# Antibody loops at the surface of an rRNA methyltransferase

The target is bacterial ribosomal RNA large subunit methyltransferase H.

Target sequence: MEFDPQRFNGKFVKIEVLGSGTGAPDWVSTGFEVYQKRLPPECRLLLTECPIAKRKKGARAEDYRNAEAEQFTRLLKPSAYVIALDKSGTQIETEALSMRLEKWMMEYPLVQIMIGGPDGLSSAVLRRANWIMSLSTFTFPHFLVRILIAEQIYRAWSVLKNHPYHK

Starting antibody Fv, with heavy chain (HC) and light chain (LC) each numbered sequentially: VH: EVQLVESGGGLVQPGRSLRLSCAASGFTSNSLWDHWARQVPGKGLEWVSGILVVRGIAEYADSVKGRFAMSRDNAKNSLYLEMNSLRTEDTALYYCAKEYQDPNGDPIRGMDVWGQGTTVTVSS VL: DIQMTQSPSSLSASVGDRVTITCRASQSIGNFVSWYQQKPGKAPKLLINSANKLTSGVPPWFSGSGSGTDFTLTISSLQPEDFATYYCQQNQVFPFTFGQGTKVEIK

Here is the predicted structure of the unmutated complex.
Amino acid sequence: MEFDPQRFNGKFVKIEVLGSGTGAPDWVSTGFEVYQKRLPPECRLLLTECPIAKRKKGARAEDYRNAEAEQFTRLLKPSAYVIALDKSGTQIETEALSMRLEKWMMEYPLVQIMIGGPDGLSSAVLRRANWIMSLSTFTFPHFLVRILIAEQIYRAWSVLKNHPYHK
Amino acid sequence: EVQLVESGGGLVQPGRSLRLSCAASGFTSNSLWDHWARQVPGKGLEWVSGILVVRGIAEYADSVKGRFAMSRDNAKNSLYLEMNSLRTEDTALYYCAKEYQDPNGDPIRGMDVWGQGTTVTVSS
Amino acid sequence: DIQMTQSPSSLSASVGDRVTITCRASQSIGNFVSWYQQKPGKAPKLLINSANKLTSGVPPWFSGSGSGTDFTLTISSLQPEDFATYYCQQNQVFPFTFGQGTKVEIK
Repeated sequence: MEFDPQRFNGKFVKIEVLGSGTGAPDWVSTGFEVYQKRLPPECRLLLTECPIAKRKKGARAEDYRNAEAEQFTRLLKPSAYVIALDKSGTQIETEALSMRLEKWMMEYPLVQIMIGGPDGLSSAVLRRANWIMSLSTFTFPHFLVRILIAEQIYRAWSVLKNHPYHK
Repeated sequence: EVQLVESGGGLVQPGRSLRLSCAASGFTSNSLWDHWARQVPGKGLEWVSGILVVRGIAEYADSVKGRFAMSRDNAKNSLYLEMNSLRTEDTALYYCAKEYQDPNGDPIRGMDVWGQGTTVTVSS
Repeated sequence: DIQMTQSPSSLSASVGDRVTITCRASQSIGNFVSWYQQKPGKAPKLLINSANKLTSGVPPWFSGSGSGTDFTLTISSLQPEDFATYYCQQNQVFPFTFGQGTKVEIK
């Protein structure tokens, strides 16, 4: 699909969540879609599922991260602003995320947000990221993180538009 | 304003080990990646290793993989390079360097702050 | 490993000259190129990151361009303090690799 910034006064971003794991439970899909459907065409939210490496007895966490990295590498676009979600990353407040969203809408037609599998993201994939962001110091199941990031993107958009939701 | 000082260099025989240290002072914020690089006098630069500060995961040049180990001590704000099974071709001036983010949190994607280097000579 | 081929290996120039140094990657690396200046006896100094972003405090007569495999450092008007050796580096794919260097000498 071809980007047309003139349709939206040059303020447009597609936000693609690259989520580890296929076959997510219905409640995950429904939860993500709640926020996906509320976002306007100029701030479009999408989910792309990435297979998780099959866990084997005796294999190391690094082996799983590296196997999963190949899928992320294929999906990442050269011109995208890439975010890696990692609990050890930088935490920010809603207002700061809203300011970044406004910048992305002006400068980046594509933002890609990576959610690693149970063992996290590889160093090779993290090297590509423009930003390593933390949602919390808590550990969350990777499927739940899909809903959390969708909600946070919608909340950031609502701050940007002064929508009552952000209260 | 961040200053880096390497230490631990010296003359060692092939097959021996050496530990380099890098102390940071004038600190204002954490770097995103820390690095070791080296340079043979009169020759070009070679990247040796890098570590992602938040995860503590290190990567290495092929020529040193399996022989060198990079680490951090967060409490001392120090970097280390453990060099084992040293070879004559490891002779160089070794630099530590830090790769920062800008104030917006975007990576600079470059070794922004460098130390002055410490010399390692591997000779029989 | 990604090879960075830098040219020329050396050049002679006068103050005020426009200087162009090129660097070619053996495979596409997007914009993950940094440029460094090194004077004798000194540590390298980062000039350009992300192919074309001027590092804070670097003079405005330095610029970078390119994407994919071909990259250029330009010094639009060479100053006396710019006589040095210049290196490119790819920093997308481990292991990171430097070009061989370009020595810029006074004519």

All structures and binding outcomes here are predictions from a computational model, not measurements.

## CDR-L3 and CDR-H2

Round 1. What happens on changing LC Asn91 to Lys and LC Phe94 to Val, both in CDR-L3?

Prediction: The pair is far inferior by the score to the starting design, which remains the template, the best design so far on which each round builds. In the template, the backbone of LC Asn91 hydrogen-bonds to target Arg127, and LC Phe94 rests against the same arginine. The variant cannot be placed reliably on the target. Added positive charge or the lost ring could be responsible.

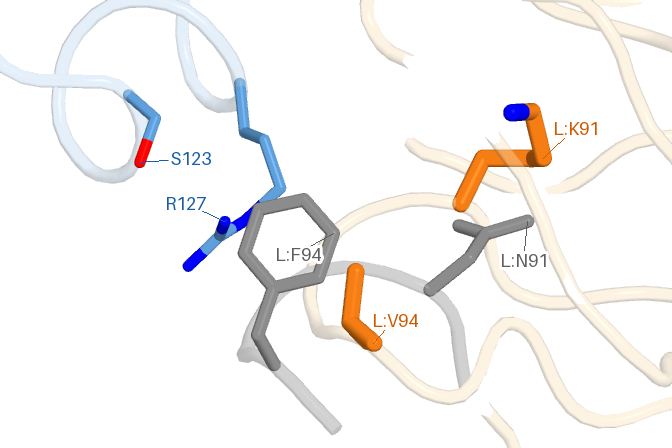
LC Asn91 to Lys and LC Phe94 to Val near target Ser123 and Arg127, with old side chains gray, new ones orange and target residues blue. These views use one predicted model apiece and draw its polar contacts as dashes; the text counts only contacts that most of the models share.

Round 2. How does LC Phe96 to Leu fare in the same loop?

Prediction: It scores about level with the template and is not kept. LC Phe96 lies against target Arg127, which leucine only grazes. Meanwhile, LC Gln92 gains contact with target Arg128, and HC Arg109 no longer holds its like charge near that residue. These adjustments may offset the lost ring, or leucine may supply enough nonpolar bulk.

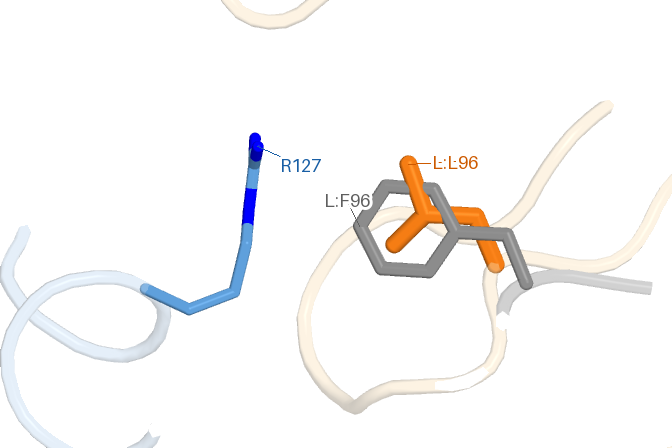
LC Phe96 to Leu beside target Arg127.

Round 3. What about HC Arg55 to Pro, in CDR-H2?

Prediction: Proline is disfavored by the calculation. HC Arg55 forms a salt bridge with target Asp86 and a hydrogen bond to the backbone of target Leu121, whereas proline makes no lasting contact. Those bonds apparently outweigh any repulsion between the arginine and nearby target Arg65.

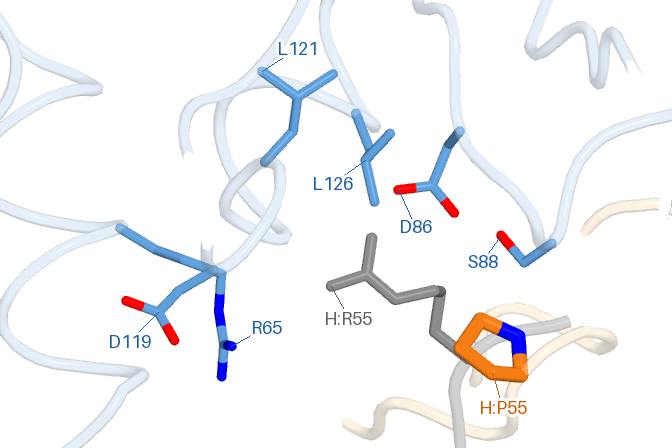
HC Arg55 to Pro, with target residues including Arg65, Asp86 and Leu121.

Round 4. What comes of pairing HC Glu59 to Asp, in CDR-H2, with LC Phe94 to Gly?

Prediction: The calculation strongly disfavors the combination. HC Glu59 originally touches target Ser123 and hydrogen-bonds to it. Aspartate is one carbon shorter and may not reach, while glycine has nothing to replace the ring against target Arg127. No dependable binding arrangement emerges, and the two effects cannot be separated.

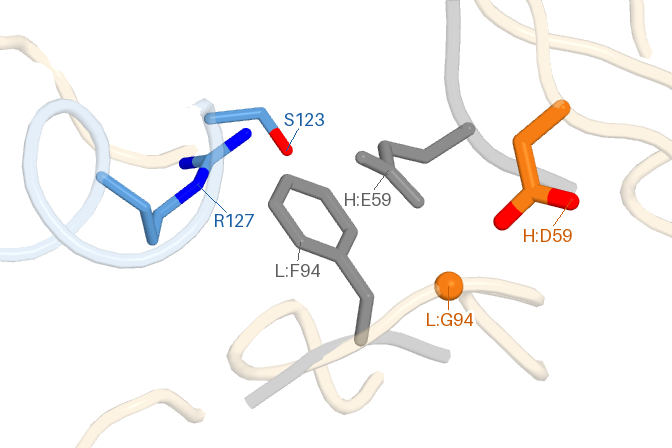
HC Glu59 to Asp and LC Phe94 to Gly, with target Ser123 and Arg127.

Round 5. What does LC Phe94 to Ala do by itself?

Prediction: Alanine is far inferior by the score. The position loses its hold on target Arg127, and HC Glu59 loses its packing against target Ser123. New contacts, from HC Leu52 to target Ser123 and from LC Phe32 to target Arg127, do not compensate. This single change suggests that the ring matters, plausibly because a broad aromatic face suits arginine's flat, charged end.

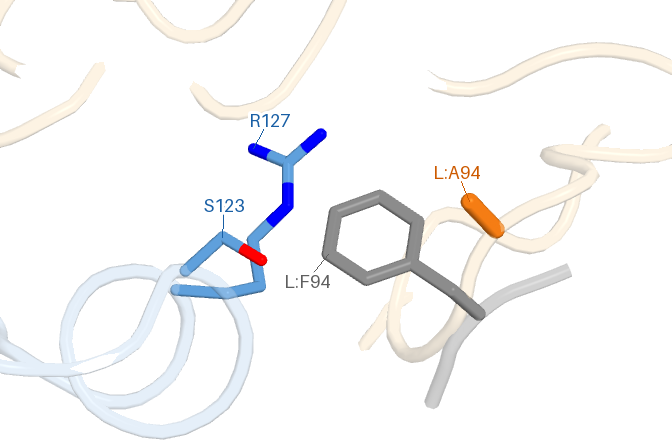
LC Phe94 to Ala near target Ser123 and Arg127.

Round 6. How does CDR-H2 respond to HC Leu52 to Lys together with HC Ile57 to Pro?

Prediction: Together they are heavily disfavored, so the starting design is still the template. There, HC Leu52 makes a nonpolar contact with target Leu126, and HC Ile57 just brushes target Ser123. The variant's placement is uncertain. Lysine may bring charge into a greasy contact, or proline may distort the loop.

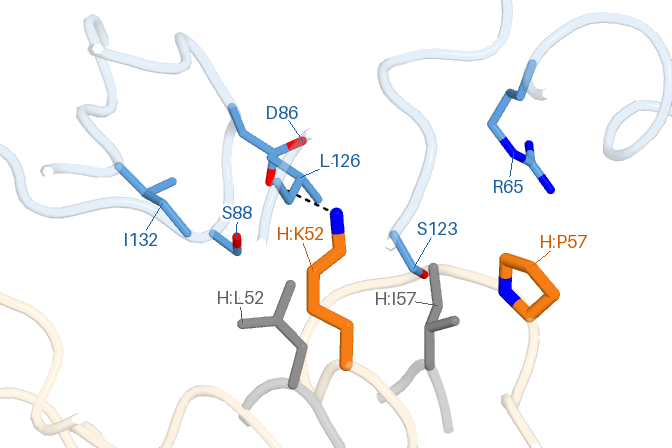
HC Leu52 to Lys and HC Ile57 to Pro, with target residues including Ser123, Leu126 and Ile132.

## The two CDR3 loops and CDR-H1

Round 7. What follows from HC Asn104 to Asp in CDR-H3, plus LC Gln92 to Leu in CDR-L3?

Prediction: This pair is superior by the score, and both changes enter the template. HC Asp104 keeps the asparagine's backbone hydrogen bond to target Arg100 and adds a salt bridge with target Lys103. LC Leu92 settles against target Arg128, where glutamine only skimmed target Arg127. HC Val54 loses its packing on target Ser88. The new charge pair and the leucine contact are both plausible contributors, but neither is tested alone.

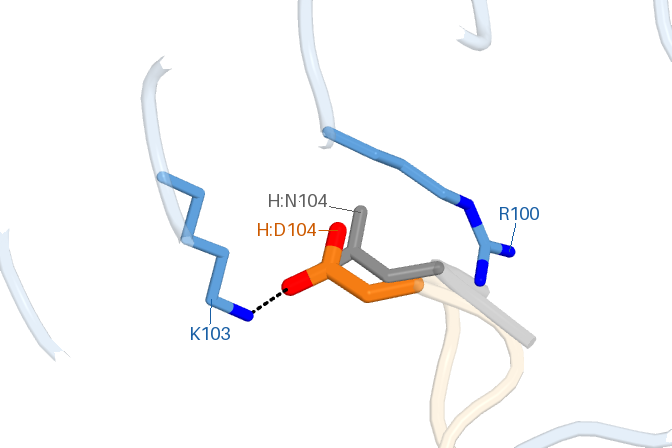
HC Asn104 to Asp with target Arg100 and Lys103.

Round 8. What if CDR-H3 now takes HC Glu99 to Asp and HC Asp104 to Trp?

Prediction: The result is far inferior to the new template by the score. Two salt bridges are at stake, from HC Glu99 to target Arg127 and from HC Asp104 to target Lys103. A shorter acid may miss the first, and bulky, neutral tryptophan cannot form the second. The modelled complex is too uncertain to show the new contacts.

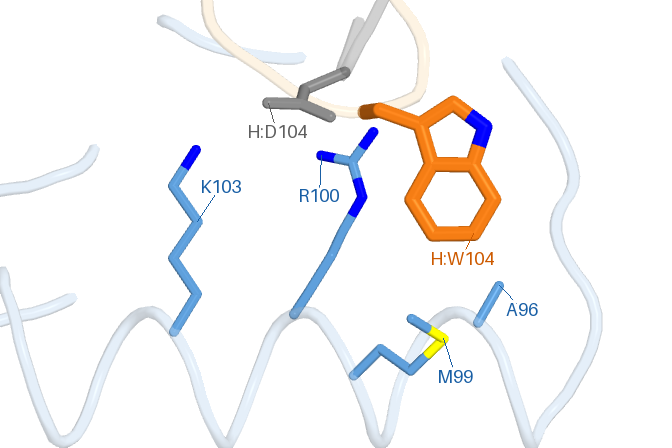
HC Asp104 to Trp with target Ala96, Met99, Arg100 and Lys103.

Round 9. Where does HC Leu32 to Met, in CDR-H1, leave the design?

Prediction: The calculation has no real preference, and leucine stays. Methionine fits against target Ile132, which leucine scarcely reaches. The closer contact brings no clear gain in predicted binding, and the contacts alone do not say why.

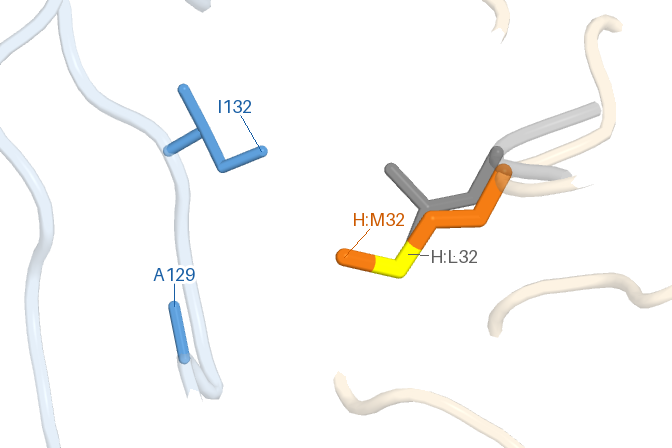
HC Leu32 to Met near target Ala129 and Ile132.

Round 10. What is the effect of HC Glu99 to Lys?

Prediction: The calculation strongly disfavors lysine. The glutamate's salt bridge with target Arg127 becomes impossible, and the model finds no convincing way to seat the antibody. Reversing the charge probably replaces attraction with repulsion.

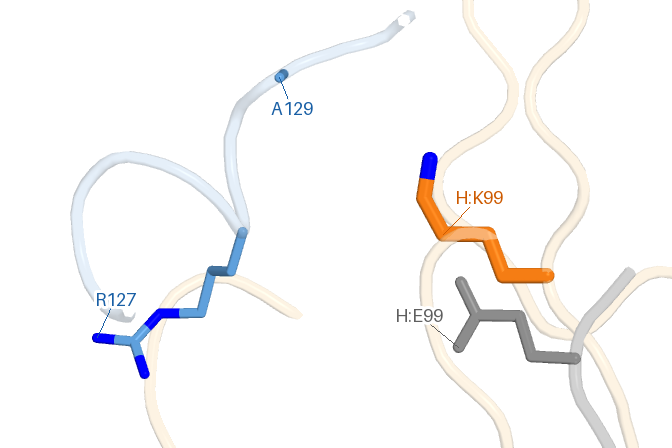
HC Glu99 to Lys near target Arg127 and Ala129.

Round 11. Back in CDR-L3, how does LC Phe96 to Arg compare?

Prediction: By the score, it is far inferior. A neutral ring against target Arg127 gives way to a second positive side chain. Like-charge repulsion is a reasonable guess, though there is no trustworthy structure of the variant complex to check it against.

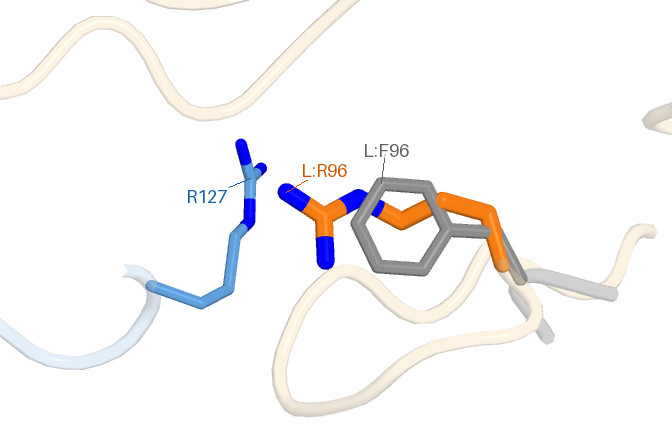
LC Phe96 to Arg, overlaid on the template's pose beside target Arg127.

Round 12. And HC Glu99 to Leu, in CDR-H3?

Prediction: Leucine is heavily disfavored by the calculation. It cannot form the salt bridge to target Arg127, and the binding geometry is again unresolved. Since a neutral residue also does so poorly, repulsion need not be the whole explanation for lysine. The acid itself seems to matter.

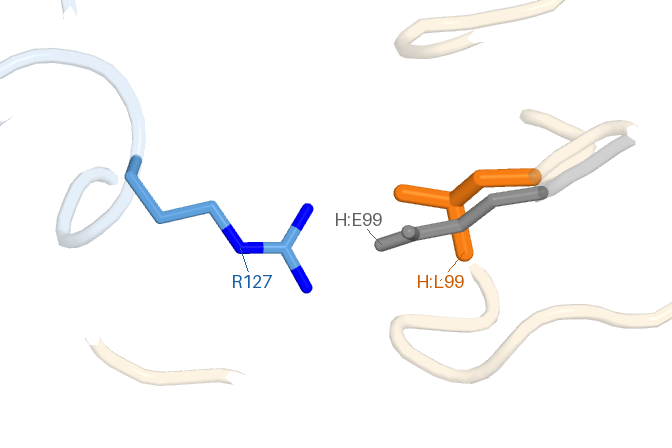
HC Glu99 to Leu, superimposed on the template's pose with target Arg127.

Round 13. What does the model make of LC Phe96 to Ser?

Prediction: Serine is inferior by a wide margin, leaving the round 7 template in place. Unlike the ring, it has no persistent contact with target Arg127, and the backbone hydrogen bond from LC Asn91 to that arginine also disappears. HC Arg109 gains a bond to the backbone of target Arg127 but brings its like charge close, while HC Ile57 meets target Ser123. With leucine tolerated and arginine and serine disfavored, LC position 96 appears to need nonpolar bulk.

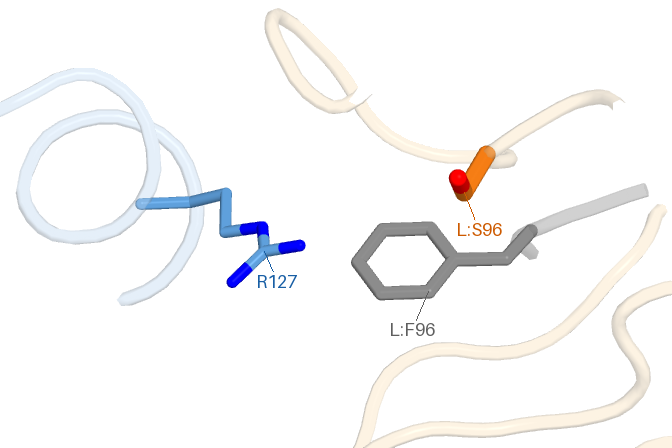
LC Phe96 to Ser beside target Arg127.

## CDR-L1 and the heavy-chain loops

Round 14. How does LC Gly30 to Gln, in CDR-L1, turn out?

Prediction: Glutamine is favored by the calculation and joins the template. Glycine makes no consistent contact, but the new side chain lies against target Pro78 and hydrogen-bonds to target Arg128. A long, neutral amide likely suits this spot because it can span the gap and accept a hydrogen bond from arginine.

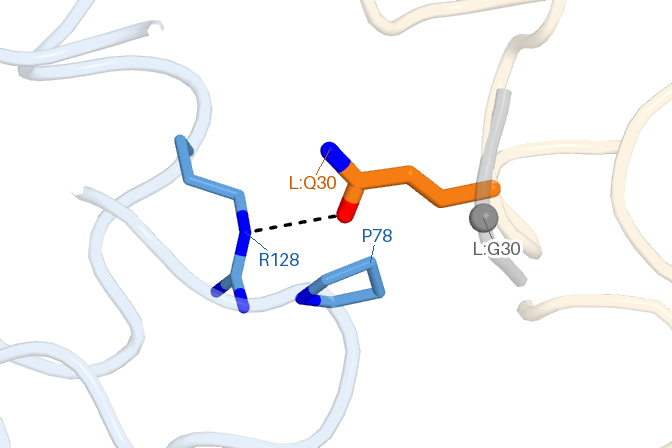
LC Gly30 to Gln with target Pro78 and Arg128.

Round 15. What happens with HC Trp33 to Thr, in CDR-H1?

Prediction: The score puts threonine far below the template. Tryptophan's packing against target Arg127 is exchanged for a hydrogen bond, and the antibody shifts on the target. HC Glu59 lets go of target Ser123, and HC Leu52 moves from target Ile132 to that serine. HC Val54 gains packing against target Ile132, and HC Arg109 against target Arg128. Even with those additions, a small polar side chain seems a poor substitute for the broad indole ring.

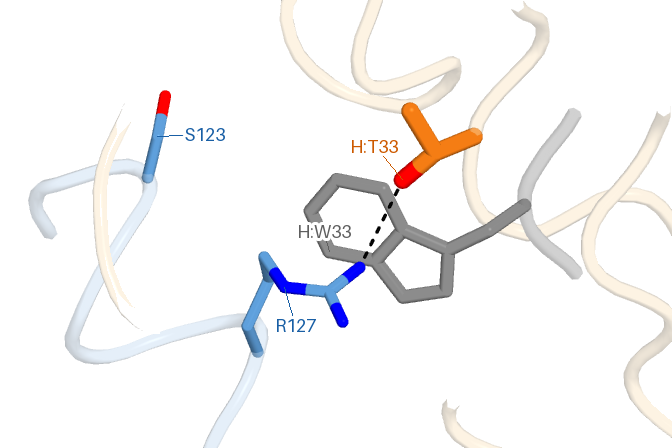
HC Trp33 to Thr near target Ser123 and Arg127.

Round 16. What results from HC Val54 to Gly in CDR-H2, alongside HC Arg109 to Gly in CDR-H3?

Prediction: The pair is strongly disfavored by the calculation, and the template stands. HC Val54 lightly touches target Ser88 and Ile132, and glycine retains only the faint serine contact. HC Arg109 hydrogen-bonds to the backbone of target Arg128 despite their like charges, whereas its replacement merely grazes target Arg127. Also lost are HC Arg55's packing on target Leu126, HC Glu59's hydrogen bond to target Ser123 and HC Asp104's salt bridge with target Lys103. The glycines may loosen both loops, though neither can be singled out.

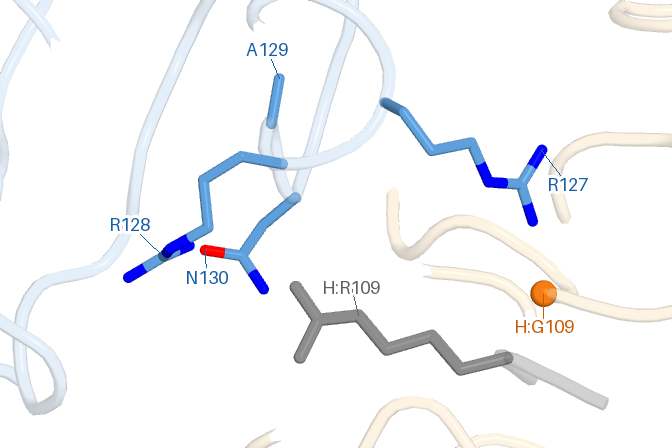
HC Arg109 to Gly with target Arg127, Arg128, Ala129 and Asn130.

## The whole interface

The best design overall carries HC Asn104 to Asp, LC Gln92 to Leu and LC Gly30 to Gln. It is far superior to the start by the score, and its interface is predicted with confidence.

Final sequence: VH: EVQLVESGGGLVQPGRSLRLSCAASGFTSNSLWDHWARQVPGKGLEWVSGILVVRGIAEYADSVKGRFAMSRDNAKNSLYLEMNSLRTEDTALYYCAKEYQDPDGDPIRGMDVWGQGTTVTVSS VL: DIQMTQSPSSLSASVGDRVTITCRASQSIQNFVSWYQQKPGKAPKLLINSANKLTSGVPPWFSGSGSGTDFTLTISSLQPEDFATYYCQQNLVFPFTFGQGTKVEIK

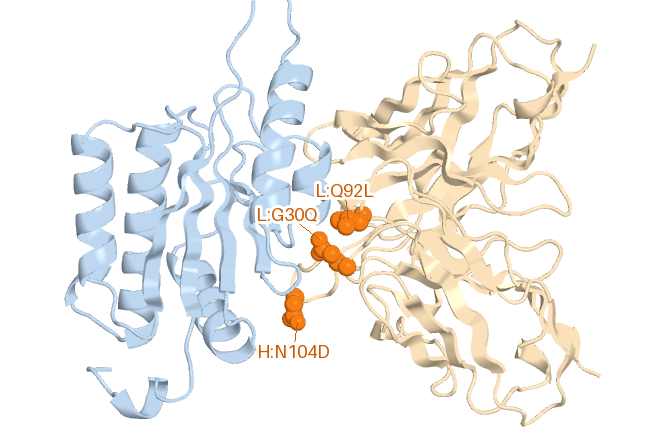
The final complex, with the target pale blue, the binder pale orange and side chains that differ from the start as orange spheres.

The predictions favor a binder that surrounds target Arg127 with an acid and broad nonpolar surfaces. That means glutamate at HC 99, aromatic rings at HC 33 and LC 94, and a sizeable hydrophobic residue at LC 96, where phenylalanine and leucine score alike.

Around that center, they favor glutamine at LC 30 to reach target Pro78 and Arg128, and arginine at HC 55 to pair with target Asp86. Aspartate at HC 104, facing target Lys103, and leucine at LC 92, against target Arg128, are favored as a pair. HC Leu52, Glu59 and Arg109 look worth keeping, although each is only altered alongside another change.

The calculations argue against adding positive charge beside target Arg127, removing its acidic partner, replacing the surrounding rings with small side chains, or putting proline or glycine in place of the arginines that bond to the target's backbone.